Mutations in a nanobody designed against a cyanobacterial REase AHJR-like domain-containing protein

The starting design is a 113-residue nanobody (VHH) that the model cannot place with any certainty on its target, a REase AHJR-like domain-containing protein from Cyanobacteriota. All structures and binding changes described here are computational predictions, not observations. Residues are numbered sequentially along each chain, without an antibody numbering scheme.

Target sequence: MTHQENRSPLEHRRLLRLAKEYQEKGFEVILDPSPDDLPPDLAGCSLDLVAVSTDKTIAAEVRSRETLALNGSEDLRHISEKVQMLPGWEFELVITNPRKKSHAHKGQTDD

Starting nanobody sequence: QVQLQESGGGLVQAGGSLRLSCAASGNTFSTKPYGWYRQAPGKEREFVAAILSSGVTNYADSVKGRFTISRDNAKNTVYLQMNSLKPEDTAVYYCASLPAGYWGQGTQVTVSS

Here is the predicted structure of the unmutated complex.
């Protein structure tokens, strides 16, 4: 079962934010790329995001710490190894956490 | 799967113009970025121009102001208009889908002085 089939709301929100960050940097972003979006070496991989620019392409994955604890990271290692073999590609793993009390009003009932 | 076919190359005098075409087949042309690359004898393949699905373009410094990349989604075609050609533009020009890296067979451009 692929990570895309089990993406949490936390991971999904972070993924959308990551896509915006890449777009603001001038990348063309493809969310949940299909096999036809990917080189043959990656067509068997389930990727969260591919960001394309004029001089490099980034494969990016978003995981929560909970997802890593439940499912491990072997798929990420395989993806990273394959990406490393592709000229002009880079791999980025983004780890996201639940929001902490750094939201000033998370405890809006501080009373 | 995407298949790409370049055309429009040839022999041209310095200062002349050529328009390259890249016909794409496949189900997803309008949603993909495309690029033009070139490879001169004895050199590595180098970037020339890219066009994103949004229509945003970028160019290598060596071709800025002389080359224009464009796309026609109704015809599944990417173009490279090359003006003010120089002998150093002589190369095989390749079209590529991005990020998948499907490449065409290339078209030869030769610019005589």
């Amino acid at each position: 079962m692929t990570h895309q089939e089990n993406r949490s709301p936390l991971e999904h929100r972070r993924l959308l934010r990551l896509a915006k960050e890449y777009q603001e940097k001038g990348f063309e972003v493809i969310l949940d790329p299909s096999p036809d979006d990917l080189p043959p070496d990656l067509a068997g991989c389930s990727l969260d995001l591919v960001a394309v620019s004029t001089d490099k392409t980034i494969a990016a994955e978003v995981r929560s710490r909970e997802t890593l604890a439940l499912n491990g990271s072997e798929d990420l290692r395989h993806i990273s190894e394959k990406v490393q073999m592709l000229p002009g590609w880079e791999f980025e793993l983004v780890i996201t956490n639940p929001r902490k009390k750094s939201h000033a009003h998370k405890g809006q009932t501080d009373d | 799967q995407v298949q790409l076919q370049e055309s429009g190359g040839g022999l041209v005098q310095a200062g002349g113009s050529l328009r390259l075409s890249c016909a794409a087949s496949g189900n997803t042309f309008s949603t993909k970025p495309y690029g033009w690359y070139r490879q001169a004898p004895g050199k590595e393949r180098e970037f020339v121009a890219a066009i994103l699905s949004s229509g945003v373009t970028n160019y290598a410094d060596s071709v800025k102001g002389r080359f224009t990349i464009s796309r026609d989604n109704a015809k599944n075609t990417v173009y490279l208009q090359m003006n003010s050609l120089k002998p150093e533009d002589t190369a095989v020009y390749y079209c590529a889908s991005l990020p998948a890296g499907y490449w065409g067979q290339g078209t030869q451009v030769t610019v005589s002085s």

Round 1 introduces N58G in CDR2, where the binder's Asn58 has no assignable contacts because the starting pose is uncertain. The mutant is predicted to outperform the starting design by a wide margin and becomes the best design so far. Gly58 only grazes target Thr54, so its contacts do not explain the gain. Removing the side chain may relieve crowding or let the backbone relax.

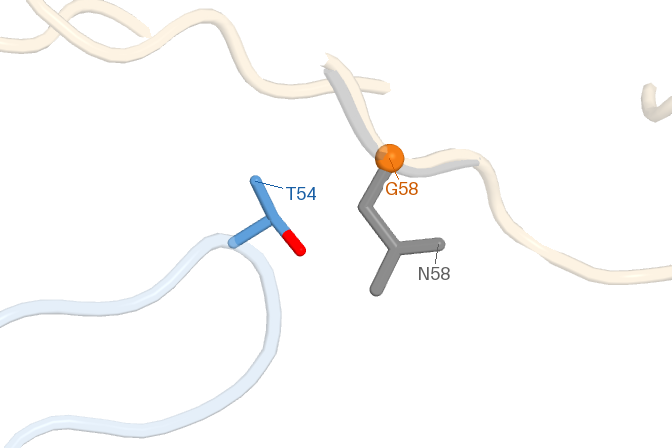
N58G near target Thr54, with the old binder laid onto the new pose, the old side chain in gray, the new residue in orange and the target in blue. Each close-up shows one of several predicted models, with close polar atoms joined by dashes; a bond that most other predictions lack is treated as absent in the text.

Round 2 combines P33R in CDR1 with S53N in CDR2. Binder Pro33 rests against target Val52, and binder Ser53 makes backbone and side-chain hydrogen bonds to target Glu28. The pair is predicted to enhance affinity and is carried forward. Arg33 forms a salt bridge with Glu28 and lies against target Ile30 and Val52. Asn53 keeps only the backbone bond, while binder Ser54 gains a hydrogen bond to Glu28. Arginine plausibly suits a surface with an acid beside hydrophobic residues, although this round cannot separate the two mutations.

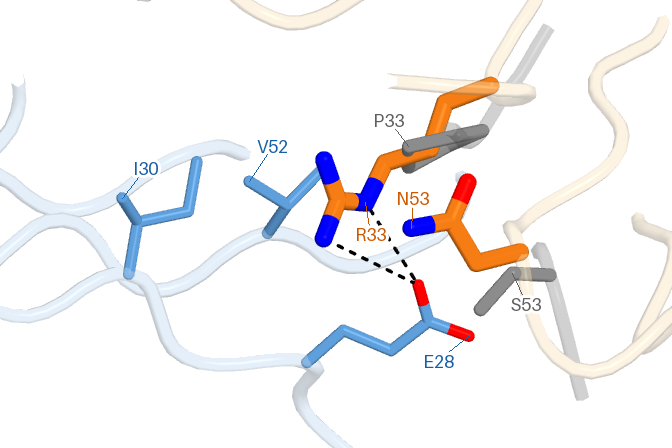
P33R and S53N with target Glu28, Ile30 and Val52.

Round 3 tests R33Y and L52Q. Besides the contacts of Arg33 just described, this involves those of binder Leu52, in CDR2, with target Glu28, Ser53 and Thr54. Modelled binding drops sharply, and both mutations are discarded. The nanobody no longer has a reliable placement. Losing the positive charge, making a hydrophobic contact polar, or both could be responsible.

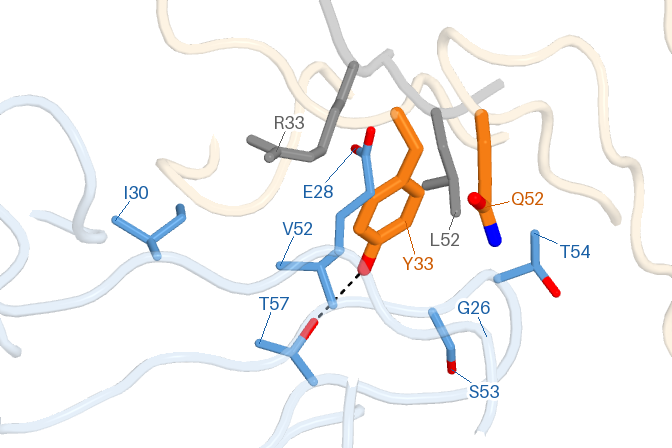
R33Y and L52Q with target residues including Glu28, Val52, Ser53 and Thr54.

Round 4 makes P99I in CDR3, where binder Pro99 sits against a hydrophobic patch of target Ile30, Val50, Val52 and Trp89. In the prediction, the mutant looks like a large step backward, and proline stays. Ile99 retains the valines and the tryptophan but loses Ile30. Hydrophobicity alone seems insufficient, perhaps because the proline ring both fits the patch and restrains the loop.

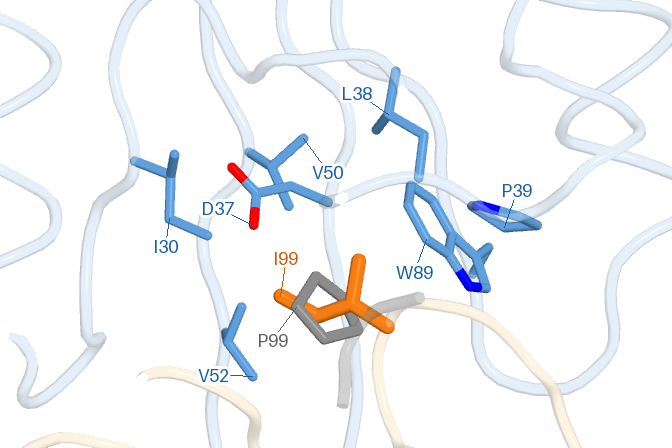
P99I with target residues including Ile30, Val50, Val52 and Trp89.

Round 5 makes A100Q at the next CDR3 position, where binder Ala100 touches target Leu38. Under this mutation the interface is expected to become stronger, and the mutant is the new best design so far. Gln100 keeps the Leu38 contact, adds one with target Asp37 and hydrogen-bonds to the backbone of target Asp36. Binder Ser30 also comes against Asp36. The longer side chain probably helps by bringing an amide within reach of backbone that alanine cannot engage.

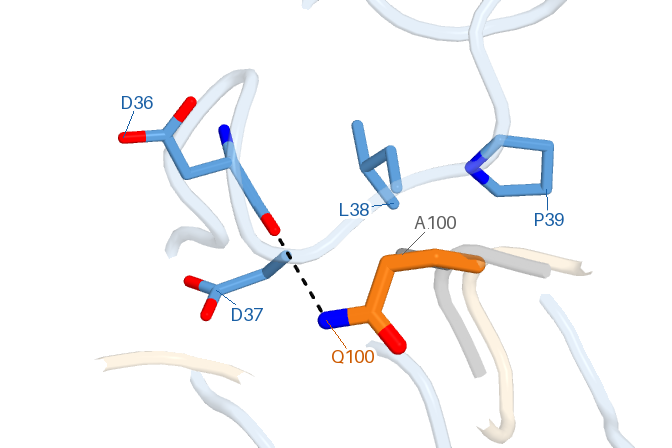
A100Q with target Asp36, Asp37, Leu38 and Pro39.

Round 6 introduces V56F in CDR2, where binder Val56 only brushes target Thr54. The mutant is predicted to underperform the best design so far and is dropped. Phe56 makes fuller contact with Thr54, so the contacts do not account for the loss.

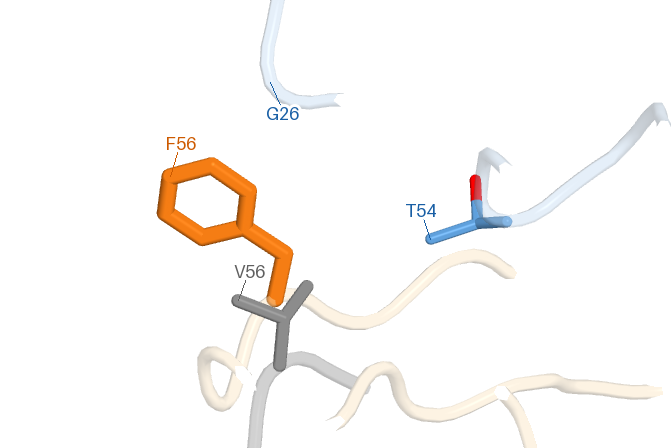
V56F with target Gly26 and Thr54.

Round 7 tests A50V in CDR2, where binder Ala50 lies against target Thr54. The mutation is predicted to reduce affinity greatly and is not kept. The new valine still meets Thr54, but the binder loses the Arg33 salt bridge and the Asn53 backbone bond to target Glu28, along with the contact of Ser30 with target Asp36. Binder Lys32 now lies against target Glu28, Ile30 and Val52. The added bulk may push the surrounding loops out of register.

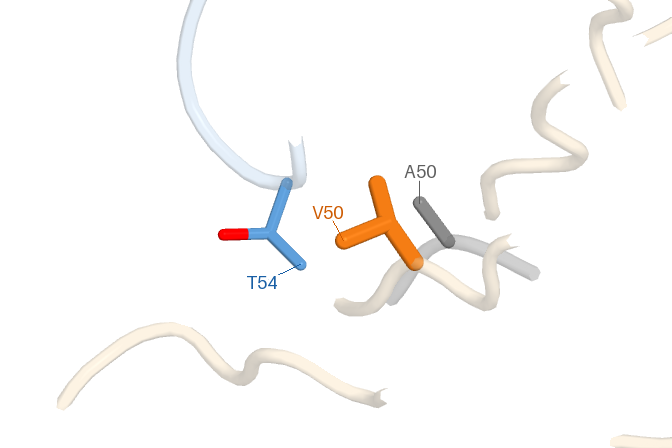
A50V with target Thr54.

Round 8 pairs L52Y with P99M. Binder Leu52 contacts target Glu28, Ser53 and Thr54, while Pro99 now contacts target Ile30, Val52 and Trp89. Binding falls steeply, according to the model, and neither mutation is retained. No dependable pose emerges. Both replacements are larger and may fit poorly, but their effects cannot be told apart.

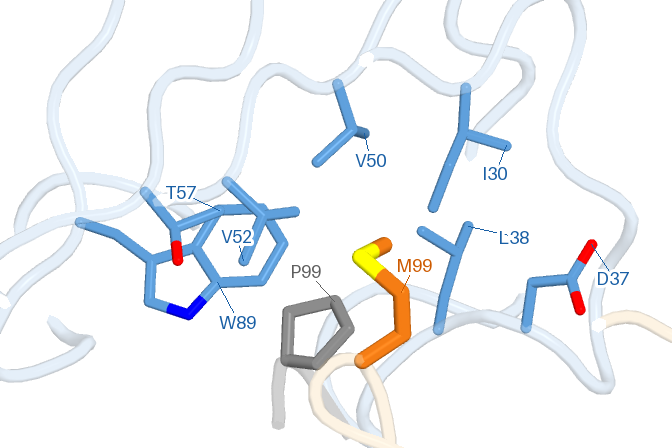
P99M with target residues including Ile30, Val50, Val52 and Trp89.

Round 9 makes P99D, again replacing the binder's ring against target Ile30, Val52 and Trp89. The modelled mutant looks like a major setback and is set aside. Its position on the target is uncertain. Beyond the loss of proline, a carboxylate is likely to be costly on a hydrophobic patch close to target Asp37.

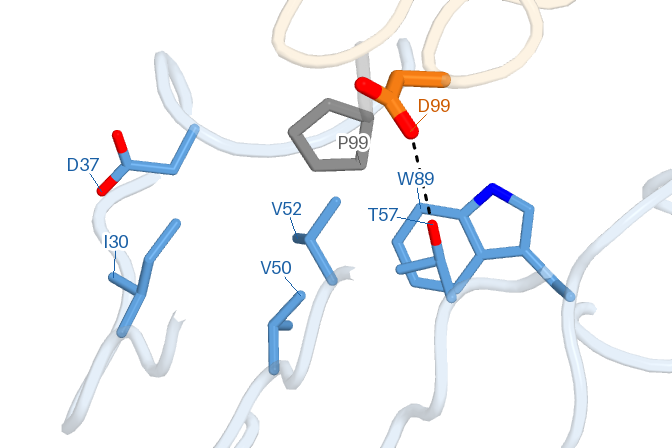
P99D with target residues including Ile30, Asp37, Val52 and Trp89.

Round 10 tries P99S, changing the same binder residue on the same patch. The interface is expected to become much weaker, so Pro99 remains. Ser99 only skims the patch and its surroundings, and the binder also loses the contacts of Ser30 with target Asp36 and of Gln100 with target Leu38. Serine probably neither fills the site nor holds the loop as proline does.

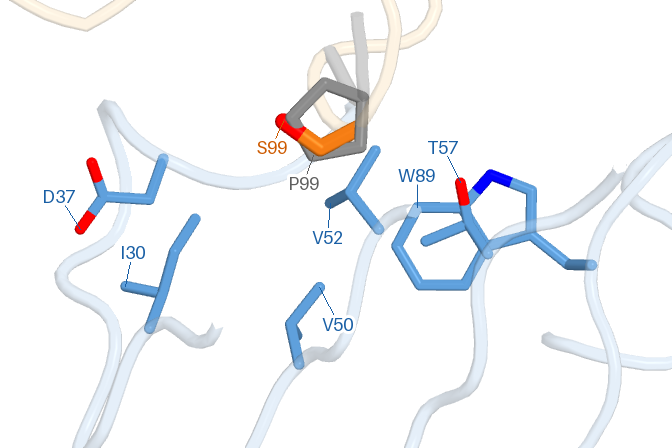
P99S with target residues including Ile30, Val50, Val52 and Trp89.

Round 11 combines S30N in CDR1 with P99Y. Binder Ser30 touches target Asp36 and hydrogen-bonds to target Asp37, while Pro99 occupies the hydrophobic patch. This set is predicted to fall far short of the best design so far and is discarded. The pose shifts. Asn30 bonds to the backbone of both aspartates, and Tyr99 bonds to target Asp37 and Trp89 while spreading over target Pro39, Val50, Val52 and Thr57. However, the Arg33 salt bridge and the backbone bonds from binder Asn53 and Ser54 to target Glu28 all disappear. The new contacts apparently do not repay that loss.

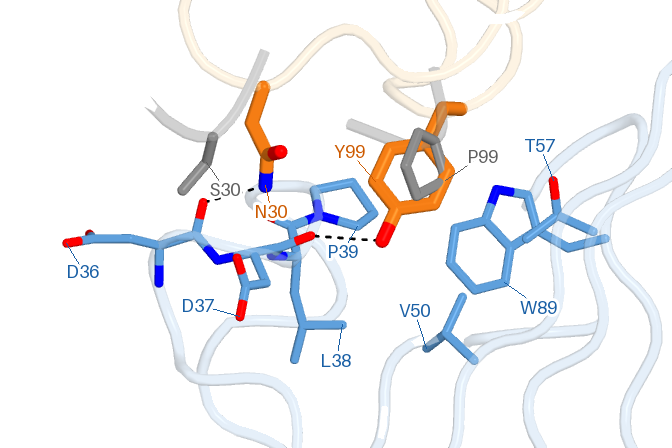
P99Y and S30N with target residues including Asp36, Asp37, Pro39 and Trp89.

Round 12 makes A50F, replacing the binder's methyl group against target Thr54. The mutation is predicted to lower affinity severely, and alanine is kept. The model finds no convincing placement. Together with A50V, this suggests that there is little room for a larger side chain.

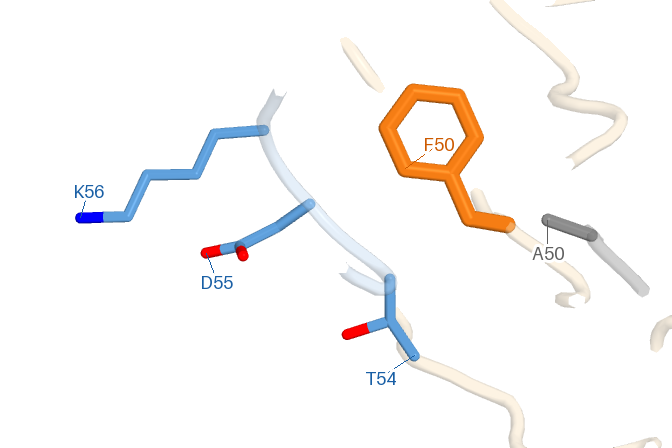
A50F with target Thr54, Asp55 and Lys56.

Round 13 tests L52T and Q100K. Binder Leu52 lies against target Glu28, Ser53 and Thr54, and binder Gln100 engages target Asp36, Asp37 and Leu38. Computed binding drops a long way, and the pair is rejected. The pose becomes unresolved. Lysine might seem suited to the nearby aspartates, but its effect cannot be separated from that of shortening Leu52.

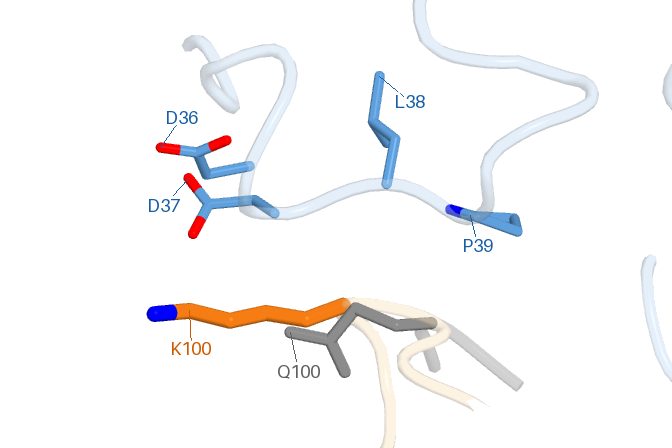
Q100K with target Asp36, Asp37, Leu38 and Pro39.

Round 14 makes N53S, restoring the original residue where binder Asn53 forms a backbone hydrogen bond to target Glu28. The predicted result looks about even, and the best design so far keeps Asn53. Serine preserves the backbone bond and regains its side-chain bond to Glu28. The shared backbone bond may be what matters here, which points to P33R as the likelier source of the gain in round 2.

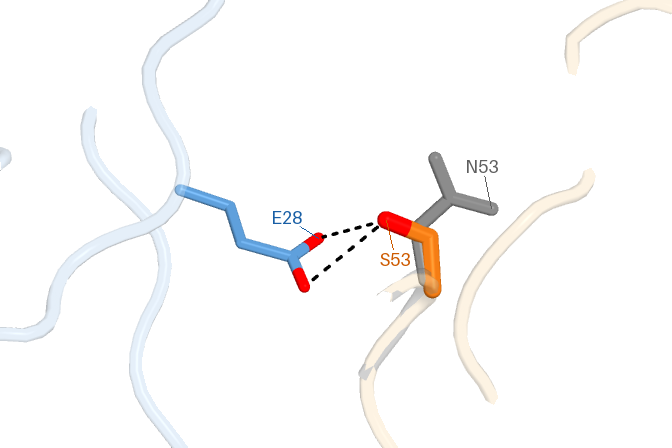
N53S with target Glu28.

Round 15 introduces L52P alone, removing the binder's leucine from target Glu28, Ser53 and Thr54. The interface is expected to weaken greatly, and the mutation is dropped. As with every other design altered at this position, the nanobody cannot be placed reliably. Leucine's size and shape probably suit this surface, and proline may also distort the CDR2 backbone.

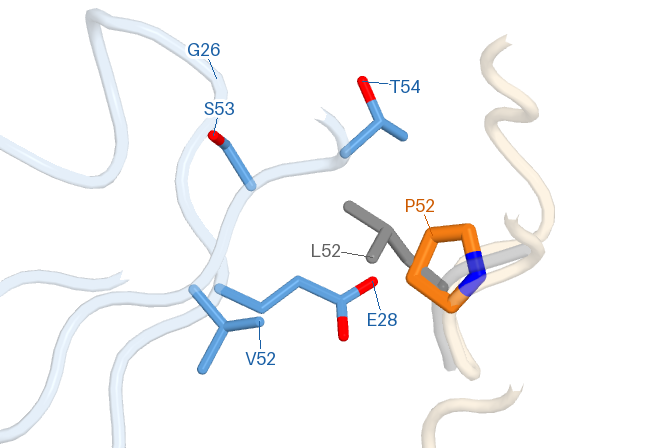
L52P laid onto the earlier design's pose, with target residues including Glu28, Ser53 and Thr54.

Round 16 pairs S54Y with Q100M. Binder Ser54, in CDR2, makes backbone and side-chain hydrogen bonds to target Glu28, and Gln100 bonds to the backbone of target Asp36. The pair is predicted to underperform the best design so far and is not adopted. Tyr54 keeps the backbone bond but otherwise only leans on Glu28. Met100 still touches target Asp37 and Leu38 but makes no bond to Asp36, which binder Ser30 also leaves. Either lost hydrogen bond could contribute.

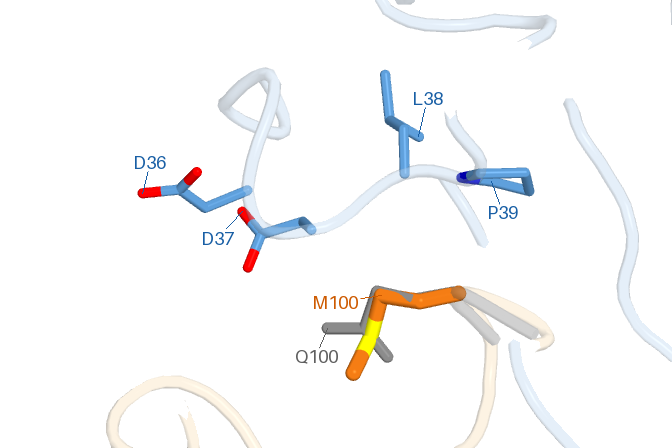
Q100M with target Asp36, Asp37, Leu38 and Pro39.

Round 17 tests S30A and R33K. Binder Ser30 contacts target Asp36 and bonds to Asp37, while Arg33 pairs with target Glu28 and touches Val52. The mutations are predicted to reduce affinity and are discarded. Ala30 scarcely reaches the aspartates. Lys33 keeps Val52 but bonds to the backbone of target Ser53 and Thr54 instead of pairing with Glu28, and binder Pro99 loses target Ile30. A positive charge alone apparently does not secure the salt bridge, although the missing hydroxyl may share the blame.

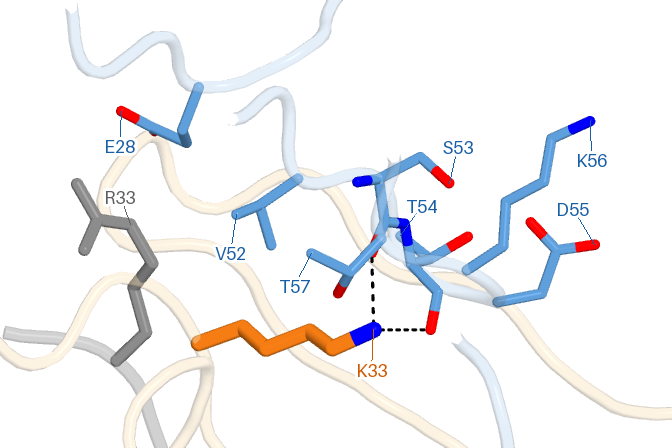
R33K with target residues including Glu28, Val52, Ser53 and Thr54.

Round 18 combines R33L and S54V, replacing two binder side chains that bond to target Glu28. Modelled binding drops sharply, and neither is kept. Leu33 lies against target Val52 and Thr54, while Val54 touches Glu28 and retains only the backbone bond. Binder Gln100 also loses target Leu38. The likely cost is that the carboxylate of Glu28 is left with hydrocarbon in place of two polar partners.

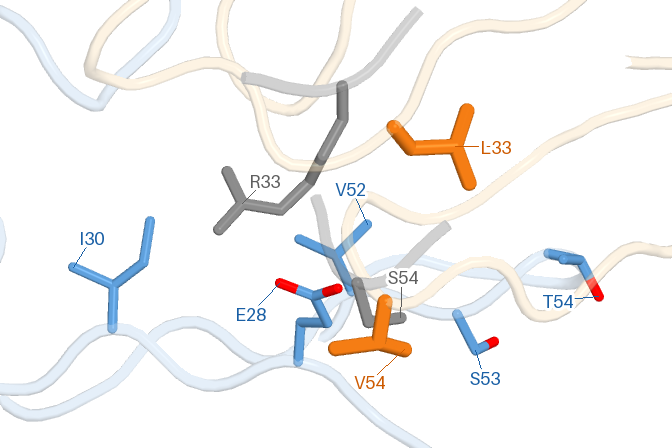
R33L and S54V with target Glu28, Ile30, Val52, Ser53 and Thr54.

The best design overall is that of round 5, carrying P33R, S53N, N58G and A100Q. It is predicted to bind far better than the starting design, and its interface is modelled with confidence.

Final nanobody sequence: QVQLQESGGGLVQAGGSLRLSCAASGNTFSTKRYGWYRQAPGKEREFVAAILNSGVTGYADSVKGRFTISRDNAKNTVYLQMNSLKPEDTAVYYCASLPQGYWGQGTQVTVSS

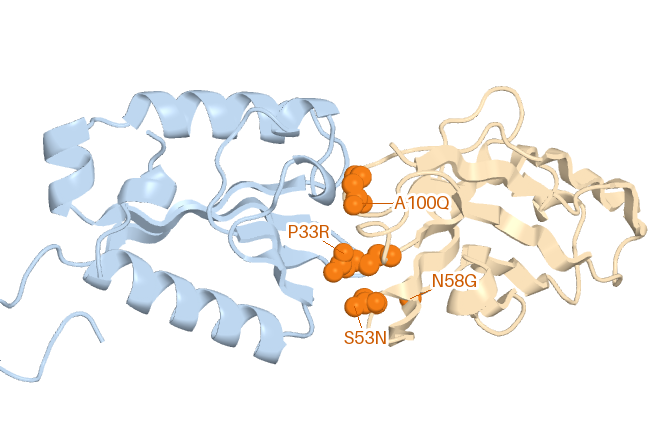
The final complex, with the target in pale blue, the binder in pale orange and the side chains that differ from the start as orange spheres.

The predictions favor a binder that surrounds target Glu28 with polar partners: arginine at binder position 33, backbone hydrogen bonds from positions 53 and 54, and a serine hydroxyl at 54. Either asparagine or serine serves at 53. On the hydrophobic patch of target Ile30, Val52 and Trp89, they favor proline at binder position 99 over every alternative tried. Around target Thr54, the preferred binder residues are leucine at 52, a small alanine at 50 and glycine at 58. Along target Asp36 to Leu38, they are glutamine at 100 and serine at 30, both neutral hydrogen-bond donors. The support for Ser30 and Ser54 is less direct, since each was changed only alongside another residue. The predictions argue against added bulk at binder positions 50 and 56, against replacing Leu52 or Pro99, and against gaining contacts elsewhere at the expense of the bonds to target Glu28.